# Side-chain swaps in a minibinder for a DUF2247 protein

The target, a DUF2247 family protein from Actinomycetes: MSEDLVKFVLPAEFVLSRAAPTPHDLVYGYQRGWLDDEGAVRVAEAALSMGMNLPDAVEELALLLRDDRYRVAELIRAAAEELSASSAALPSENPPRLWLYLALDWVYEHRADFVEPLEVIEMLYADFDYPAEIEGLVRFMPPPPGEPASGSGIEQRWRSYLSRMAEAYSARRSS

The starting design, a 74-residue minibinder: LRELTPKERELQAQYFRARDEYFAVMREIIALGGLLKENLTPEIEALHQRVKELNEEFQRLFAMLGGLPAEYRR

Predicted structure:
Amino acid sequence: MSEDLVKFVLPAEFVLSRAAPTPHDLVYGYQRGWLDDEGAVRVAEAALSMGMNLPDAVEELALLLRDDRYRVAELIRAAAEELSASSAALPSENPPRLWLYLALDWVYEHRADFVEPLEVIEMLYADFDYPAEIEGLVRFMPPPPGEPASGSGIEQRWRSYLSRMAEAYSARRSS
Amino acid sequence: LRELTPKERELQAQYFRARDEYFAVMREIIALGGLLKENLTPEIEALHQRVKELNEEFQRLFAMLGGLPAEYRR
């Protein structure tokens, strides 16, 4: 598998303001590079405080002291092993879908910093294995039937996508 | 999915070759830190210009591929 094109770390505060990542989401996000060590601990802390059913390694991660943060990678590996053994992922869990949403939301919020934000969307499209749900945002794919190919059409579809995902993940955060 | 005609297969091949070049240019941009405005150089600007040109080519190829479902372009 090729190395991902897009590599930026999402701040834990941003992630937690949009979603309530599960242990599967946390492991995936850290392993793909969306969370750094501090972010992984912050997300684990949030999961613990929300009363989620946590693998032992994630519970330990949530309790790490600042001086012990060198252990994050080993604890994530241990958590991945525990989750794989349990096969307990919920049917509604889709870690790639969460992180694609968060990445696209981040790019949208920070679009003034990018030379061309649409290029970043297209890189994410490839990195996440060409997901159908964002084809309408990708310049080298056809627009949805009856919609314009222009950049203003893409921006409207981008906002609509983010709204739908925000609604879906806000509901999960509240439960 | 139905089998493509020889003309459609040729256009699909042209599309994928253009897409391969597009991502190759994107990798060069990334290697130079060129996604962010703060890192712009004339070399990086030229790469972004090439991406823009390739997008124009995609639109032309897409028009010629017209009614084919998106699955044939993934």

Two binder helices lie across the target's Glu119, Glu122, Met123 and Phe140. The loop joining them follows target residues Ala112 to Val115, while the binder's tail reaches target Met141 and Pro142.

Every complex here is modeled and every binding outcome predicted, with nothing measured. Each mutant is built on and compared with the working design, the best so far.

## K37F/L40V/H48Y

Problem: What's the verdict on K37F/L40V/H48Y?

Solution: Unfavorable, with weaker predicted binding. In the binder, Phe37 loses lysine's hydrogen bond to the target's Ala112 backbone, Val40 hardly reaches target Val115, and Tyr48 loses histidine's bond to target Glu119. Any of these could contribute.

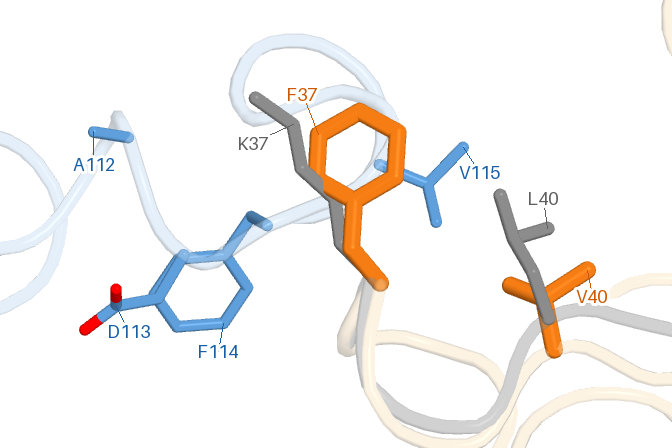
K37F/L40V beside target Ala112 to Val115, with old side chains gray, new ones orange and target residues blue. Dashes in these pictures mark polar contacts in a single prediction; the discussion ignores those that don't recur across predictions.

## Y15F/I30M

Problem: Is Y15F/I30M predicted to bind more strongly?

Solution: No, it appears comparable. On the binder's first helix, Phe15 trades a hydrogen bond to the target's Phe140 backbone for packing against that residue. The longer Met30 additionally reaches target Val6 and Lys7, without evident net benefit.

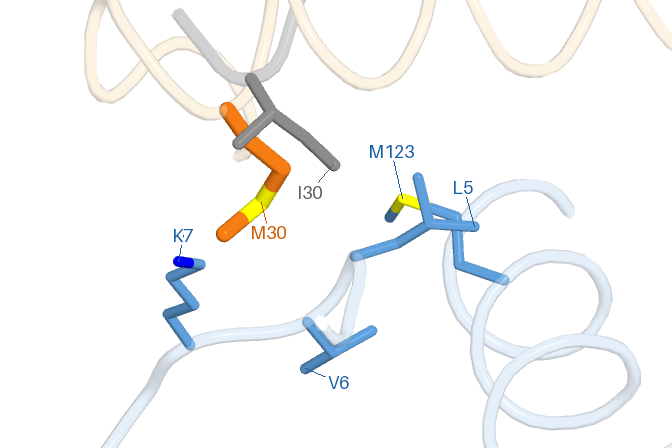
I30M with target Leu5, Val6, Lys7 and Met123.

## K37T/F58Y

Problem: Would ordering K37T/F58Y give me a better binder?

Solution: No, it is predicted to be worse. Binder Thr37 lacks the bond to target Ala112. Tyr58 still meets target Phe140, but binder Tyr15 and Arg19 lose their contacts there, so the added hydroxyl may disturb its neighbors.

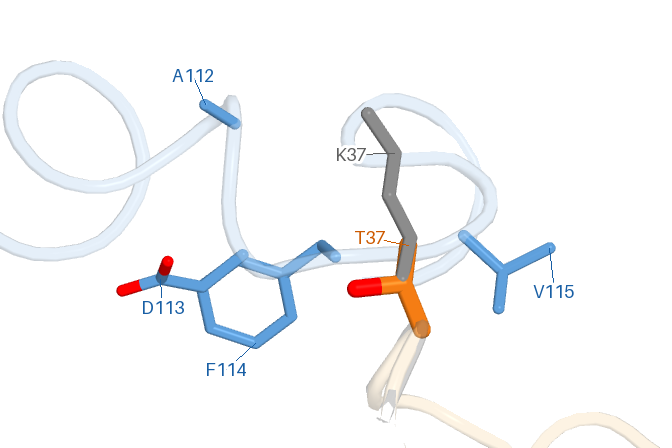
K37T beside target Ala112 to Val115.

## Y22R/L35K

Problem: Does Y22R/L35K enhance binding?

Solution: No, predicted binding falls sharply. In the working design, Tyr22 hydrogen-bonds to target Glu122 and Arg139, and Leu35 rests against target Met123. The mutant cannot be placed reliably, so we can only infer that positive charge near an arginine, or against a greasy patch, is unwelcome.

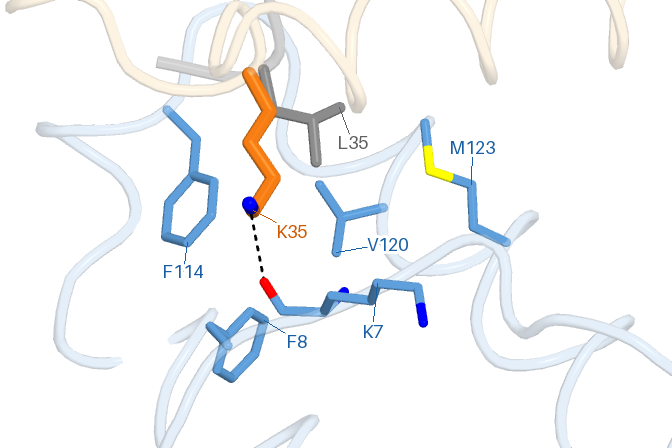
L35K with target Phe114, Val120 and Met123.

## I30N/G34L

Problem: Is I30N/G34L harmful or helpful to the complex?

Solution: Harmful, in the model. Binder Asn30 exchanges nonpolar contact with target Leu5 and Met123 for a hydrogen bond to that leucine's backbone. Binder Leu34 finds no consistent partner, and replacing glycine may restrict the loop.

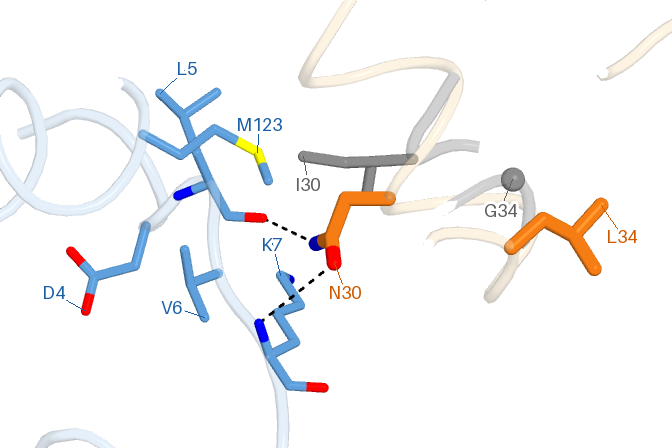
I30N/G34L with target Asp4 to Lys7 and Met123.

## L35Y/F62L

Problem: What's the verdict on L35Y/F62L?

Solution: Unfavorable, with weaker binding expected. Binder Tyr35 keeps the backbone bond to target Val115 but leans on target Phe114 instead of Met123. The smaller Leu62 retains target Pro142 and loses Pro143. Either swap could be responsible.

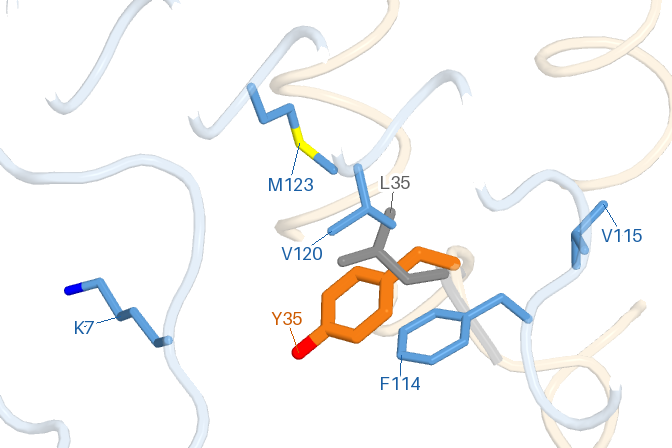
L35Y with target Phe114, Val115 and Met123.

## F62Q/R73F

Problem: Is F62Q/R73F predicted to bind more strongly?

Solution: Yes, it appears stronger and becomes the working design. Gln62, on the binder's second helix, adds a hydrogen bond to the target's Phe140 backbone. In the tail, Phe73 meets target Met141 and Pro142 as arginine did, and its ring may suit that nonpolar surface better. The credit cannot be divided between them.

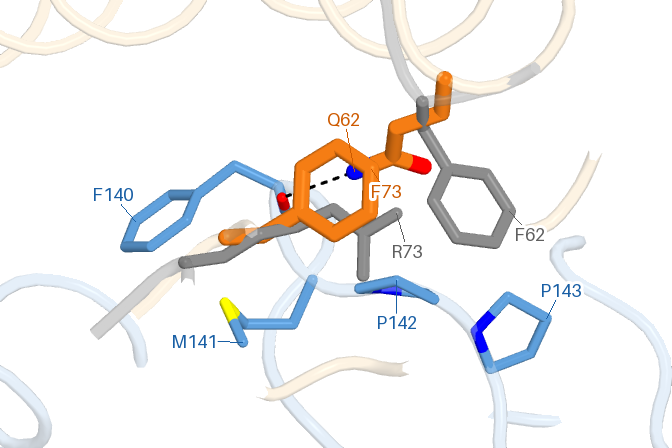
F62Q/R73F beside target Phe140 to Pro143.

## R27I/F73I

Problem: Would ordering R27I/F73I give me a better binder?

Solution: No, the prediction is an equivalent one. Binder Ile27 keeps the contact with target Leu5, and Ile73 still covers target Met141 and Pro142. An aromatic ring therefore seems optional in the tail.

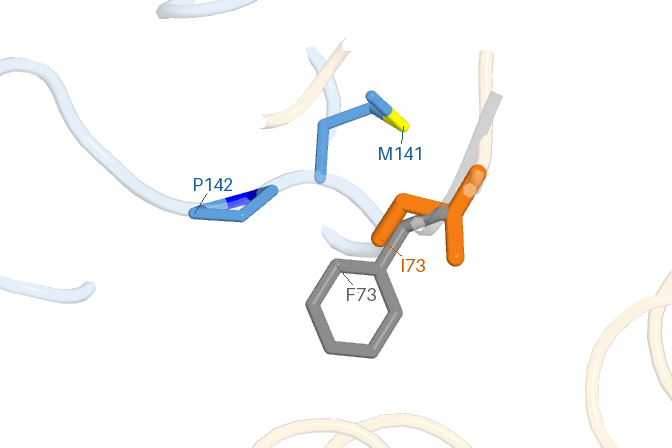
F73I with target Met141 and Pro142.

## L35W/K37Y

Problem: Does L35W/K37Y enhance binding?

Solution: No, it reduces computed binding. Binder Trp35 reaches target Val6 but gives up leucine's contacts with target Phe114 and Val120, perhaps because the ring is too bulky. Binder Tyr37 also forfeits the bond to target Ala112.

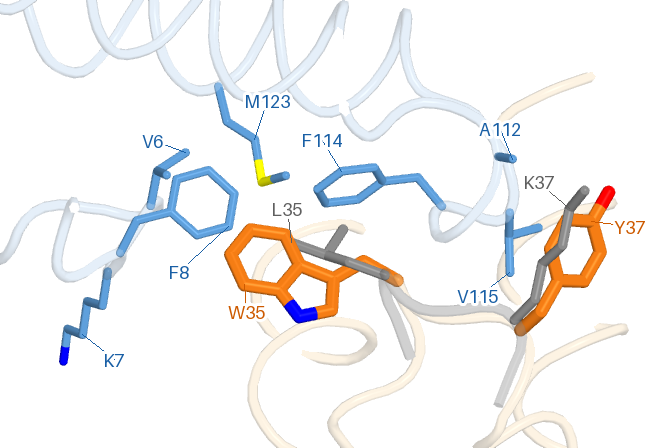
L35W/K37Y with target Val6, Ala112, Phe114 and Met123.

## K37L/N55K

Problem: Is K37L/N55K harmful or helpful?

Solution: It is predicted to be harmful. Binder Leu37 holds the backbone pairing with target Asp113 but loses the bond to target Ala112. On the second helix, Lys55 brings positive charge close to target Arg139, a plausible source of repulsion.

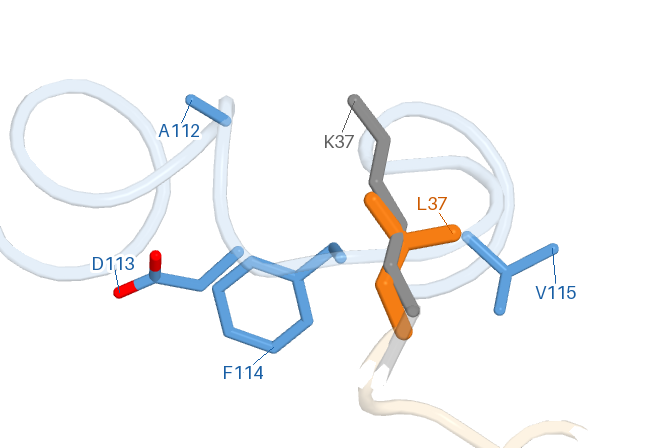
K37L beside target Ala112 to Val115.

## L35V/Q62M

Problem: What's the verdict on L35V/Q62M?

Solution: Neutral, with predicted binding about the same. Binder Val35 preserves leucine's contacts with target Phe114, Val120 and Met123. Met62 replaces glutamine's hydrogen bond with broader packing along target Phe140 to Pro142, possibly an even trade.

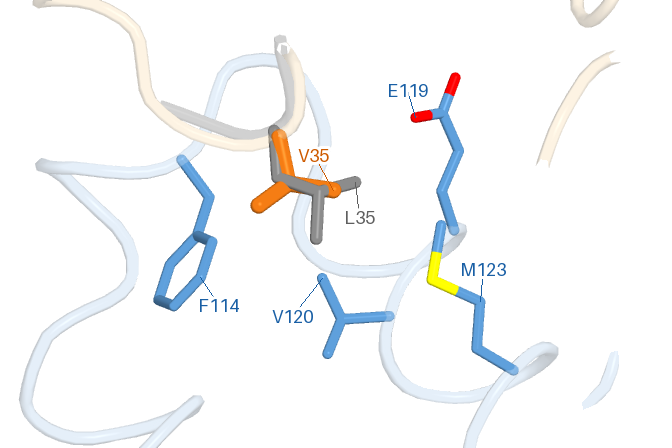
L35V with target Phe114, Glu119, Val120 and Met123.

## Y15F/V51N

Problem: Is Y15F/V51N predicted to bind more strongly?

Solution: Yes, and both swaps enter the working design. Binder Phe15 again rests against target Phe140, while Asn51 hydrogen-bonds to target Glu119, which valine only touched. An amide plausibly suits that carboxylate better. Y15F earlier belonged to a neutral pair, which points toward Asn51 without isolating it.

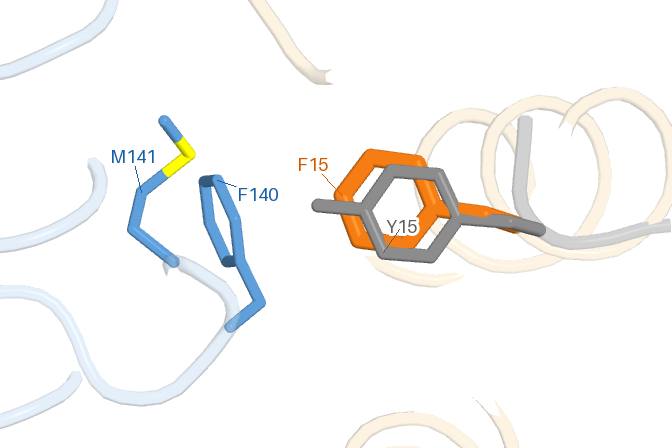
Y15F with target Phe140 and Met141.

## F15Y/N51A/F58L

Problem: Would ordering F15Y/N51A/F58L give me a better binder?

Solution: Yes, by prediction, and it becomes the working design. Binder Tyr15 regains its bond to the target's Phe140 backbone, and Leu58 maintains contact with that residue. Ala51 scarcely reaches target Glu119, but binder Asn55 gains a hydrogen bond to target Glu122. Smaller side chains may let the second helix settle differently, though no single swap can be credited.

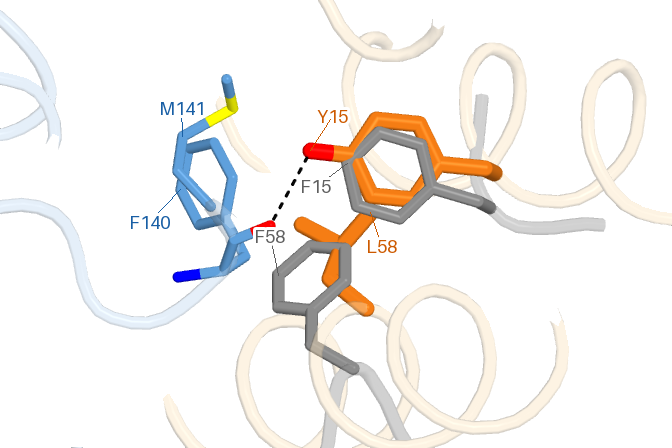
F15Y/F58L with target Phe140 and Met141.

## I30S/Q62R/F73Y

Problem: Does I30S/Q62R/F73Y enhance binding?

Solution: No, modeled binding is essentially unaltered. Binder Arg62 and Tyr73 both stay against target Met141 and Pro142. Ser30 trades packing for a bond to the target's Leu5 backbone, as Asn30 did, so that exchange need not be costly.

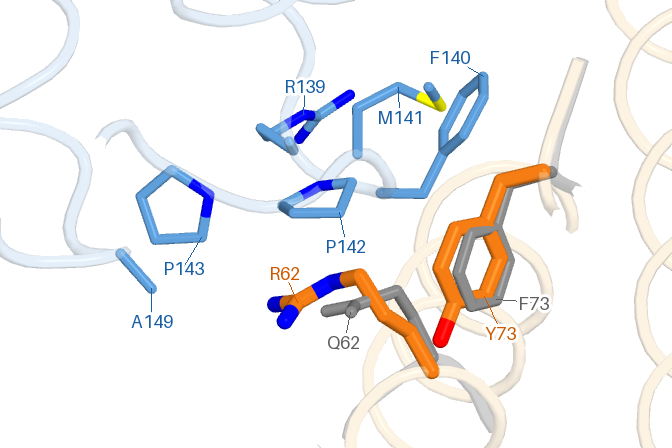
Q62R/F73Y beside target Arg139 to Pro143.

## F23K/L36I

Problem: Is F23K/L36I harmful or helpful?

Solution: Neither; the prediction is roughly neutral. Binder Lys23 keeps contact with target Leu5, Met123 and Ala126 and adds a hydrogen bond to target Tyr130, so its long carbon chain may stand in for the ring. Binder Ile36 retains target Phe114 but loses Asp113.

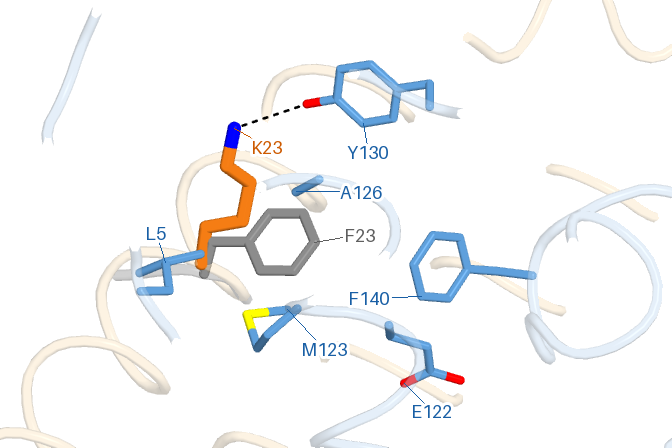
F23K with target Leu5, Met123, Ala126 and Tyr130.

## Y22F/K37I

Problem: What's the verdict on Y22F/K37I?

Solution: Neutral, with little change in expected binding. Binder Phe22 loses the hydrogen bonds to target Glu122 and Arg139 but stays against target Phe140. Ile37 loses the bond to target Ala112. The contacts don't explain why this mutant fares better than others lacking Lys37.

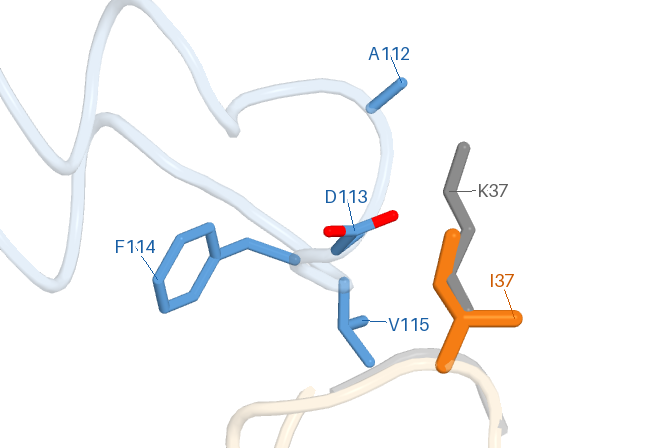
K37I beside target Ala112 to Val115.

## Y22F/L35G/H48Y

Problem: Is Y22F/L35G/H48Y predicted to bind more strongly?

Solution: No, it appears comparable. Binder Phe22 and Tyr48 give up hydrogen bonds, but their rings still meet target Phe140 and Val115, respectively. Gly35 sheds leucine's packing while keeping the backbone bond to target Val115, which may be enough to hold the loop.

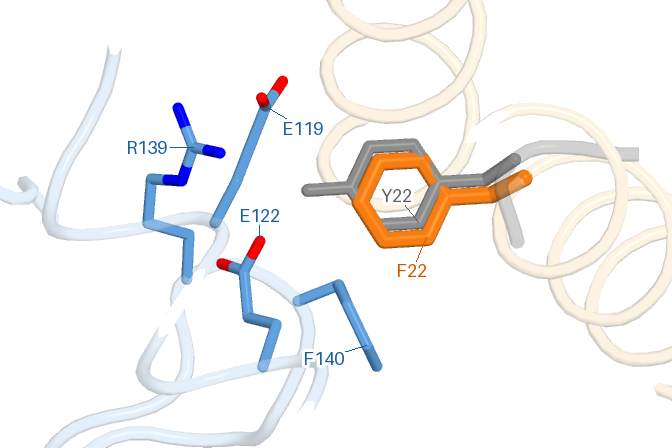
Y22F with target Glu119, Glu122, Arg139 and Phe140.

## V51A/F58L/F62Q/R73F

The best design overall carries these four net swaps: LRELTPKERELQAQYFRARDEYFAVMREIIALGGLLKENLTPEIEALHQRAKELNEELQRLQAMLGGLPAEYFR

It is predicted to bind far better than the start, with a confidently modeled interface.

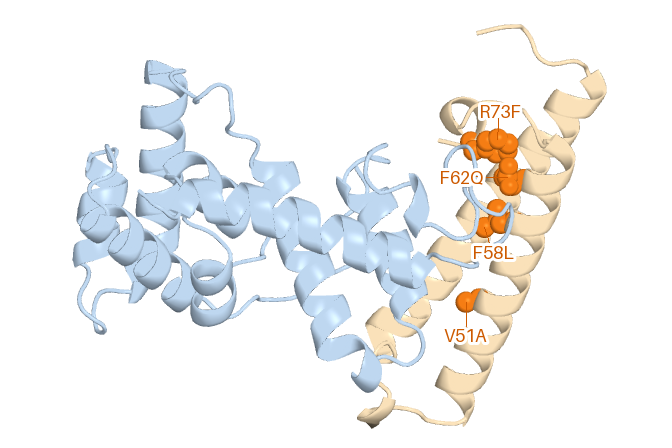
The whole final complex, with the target pale blue, the binder pale orange and side chains that differ from the start as orange spheres.

## What this target wants

The predictions favor a binder whose loop pairs with the target's backbone at Asp113 and Val115, through binder positions 37 and 35. Lysine is the safest choice at 37, although isoleucine is tolerated in one mutant. Position 35 accepts leucine, valine or even glycine.

Around target Phe140, the favored binder residues are Tyr15, an aromatic ring at 22 and Leu58. Along the target helix bearing Glu119, Glu122 and Met123, the best design uses Phe23, Met26, His48 and Asn55, with a small Ala51. Binder Gln62 and Phe73 cover target Met141 and Pro142, though both positions accept other sizable side chains.

The swaps to avoid, with the caveat that none is tested alone, are large rings or lysine at binder position 35, rings at 37, leucine at 34, tyrosine at 58, and positive charge at 22 or 55, near the target's Arg139.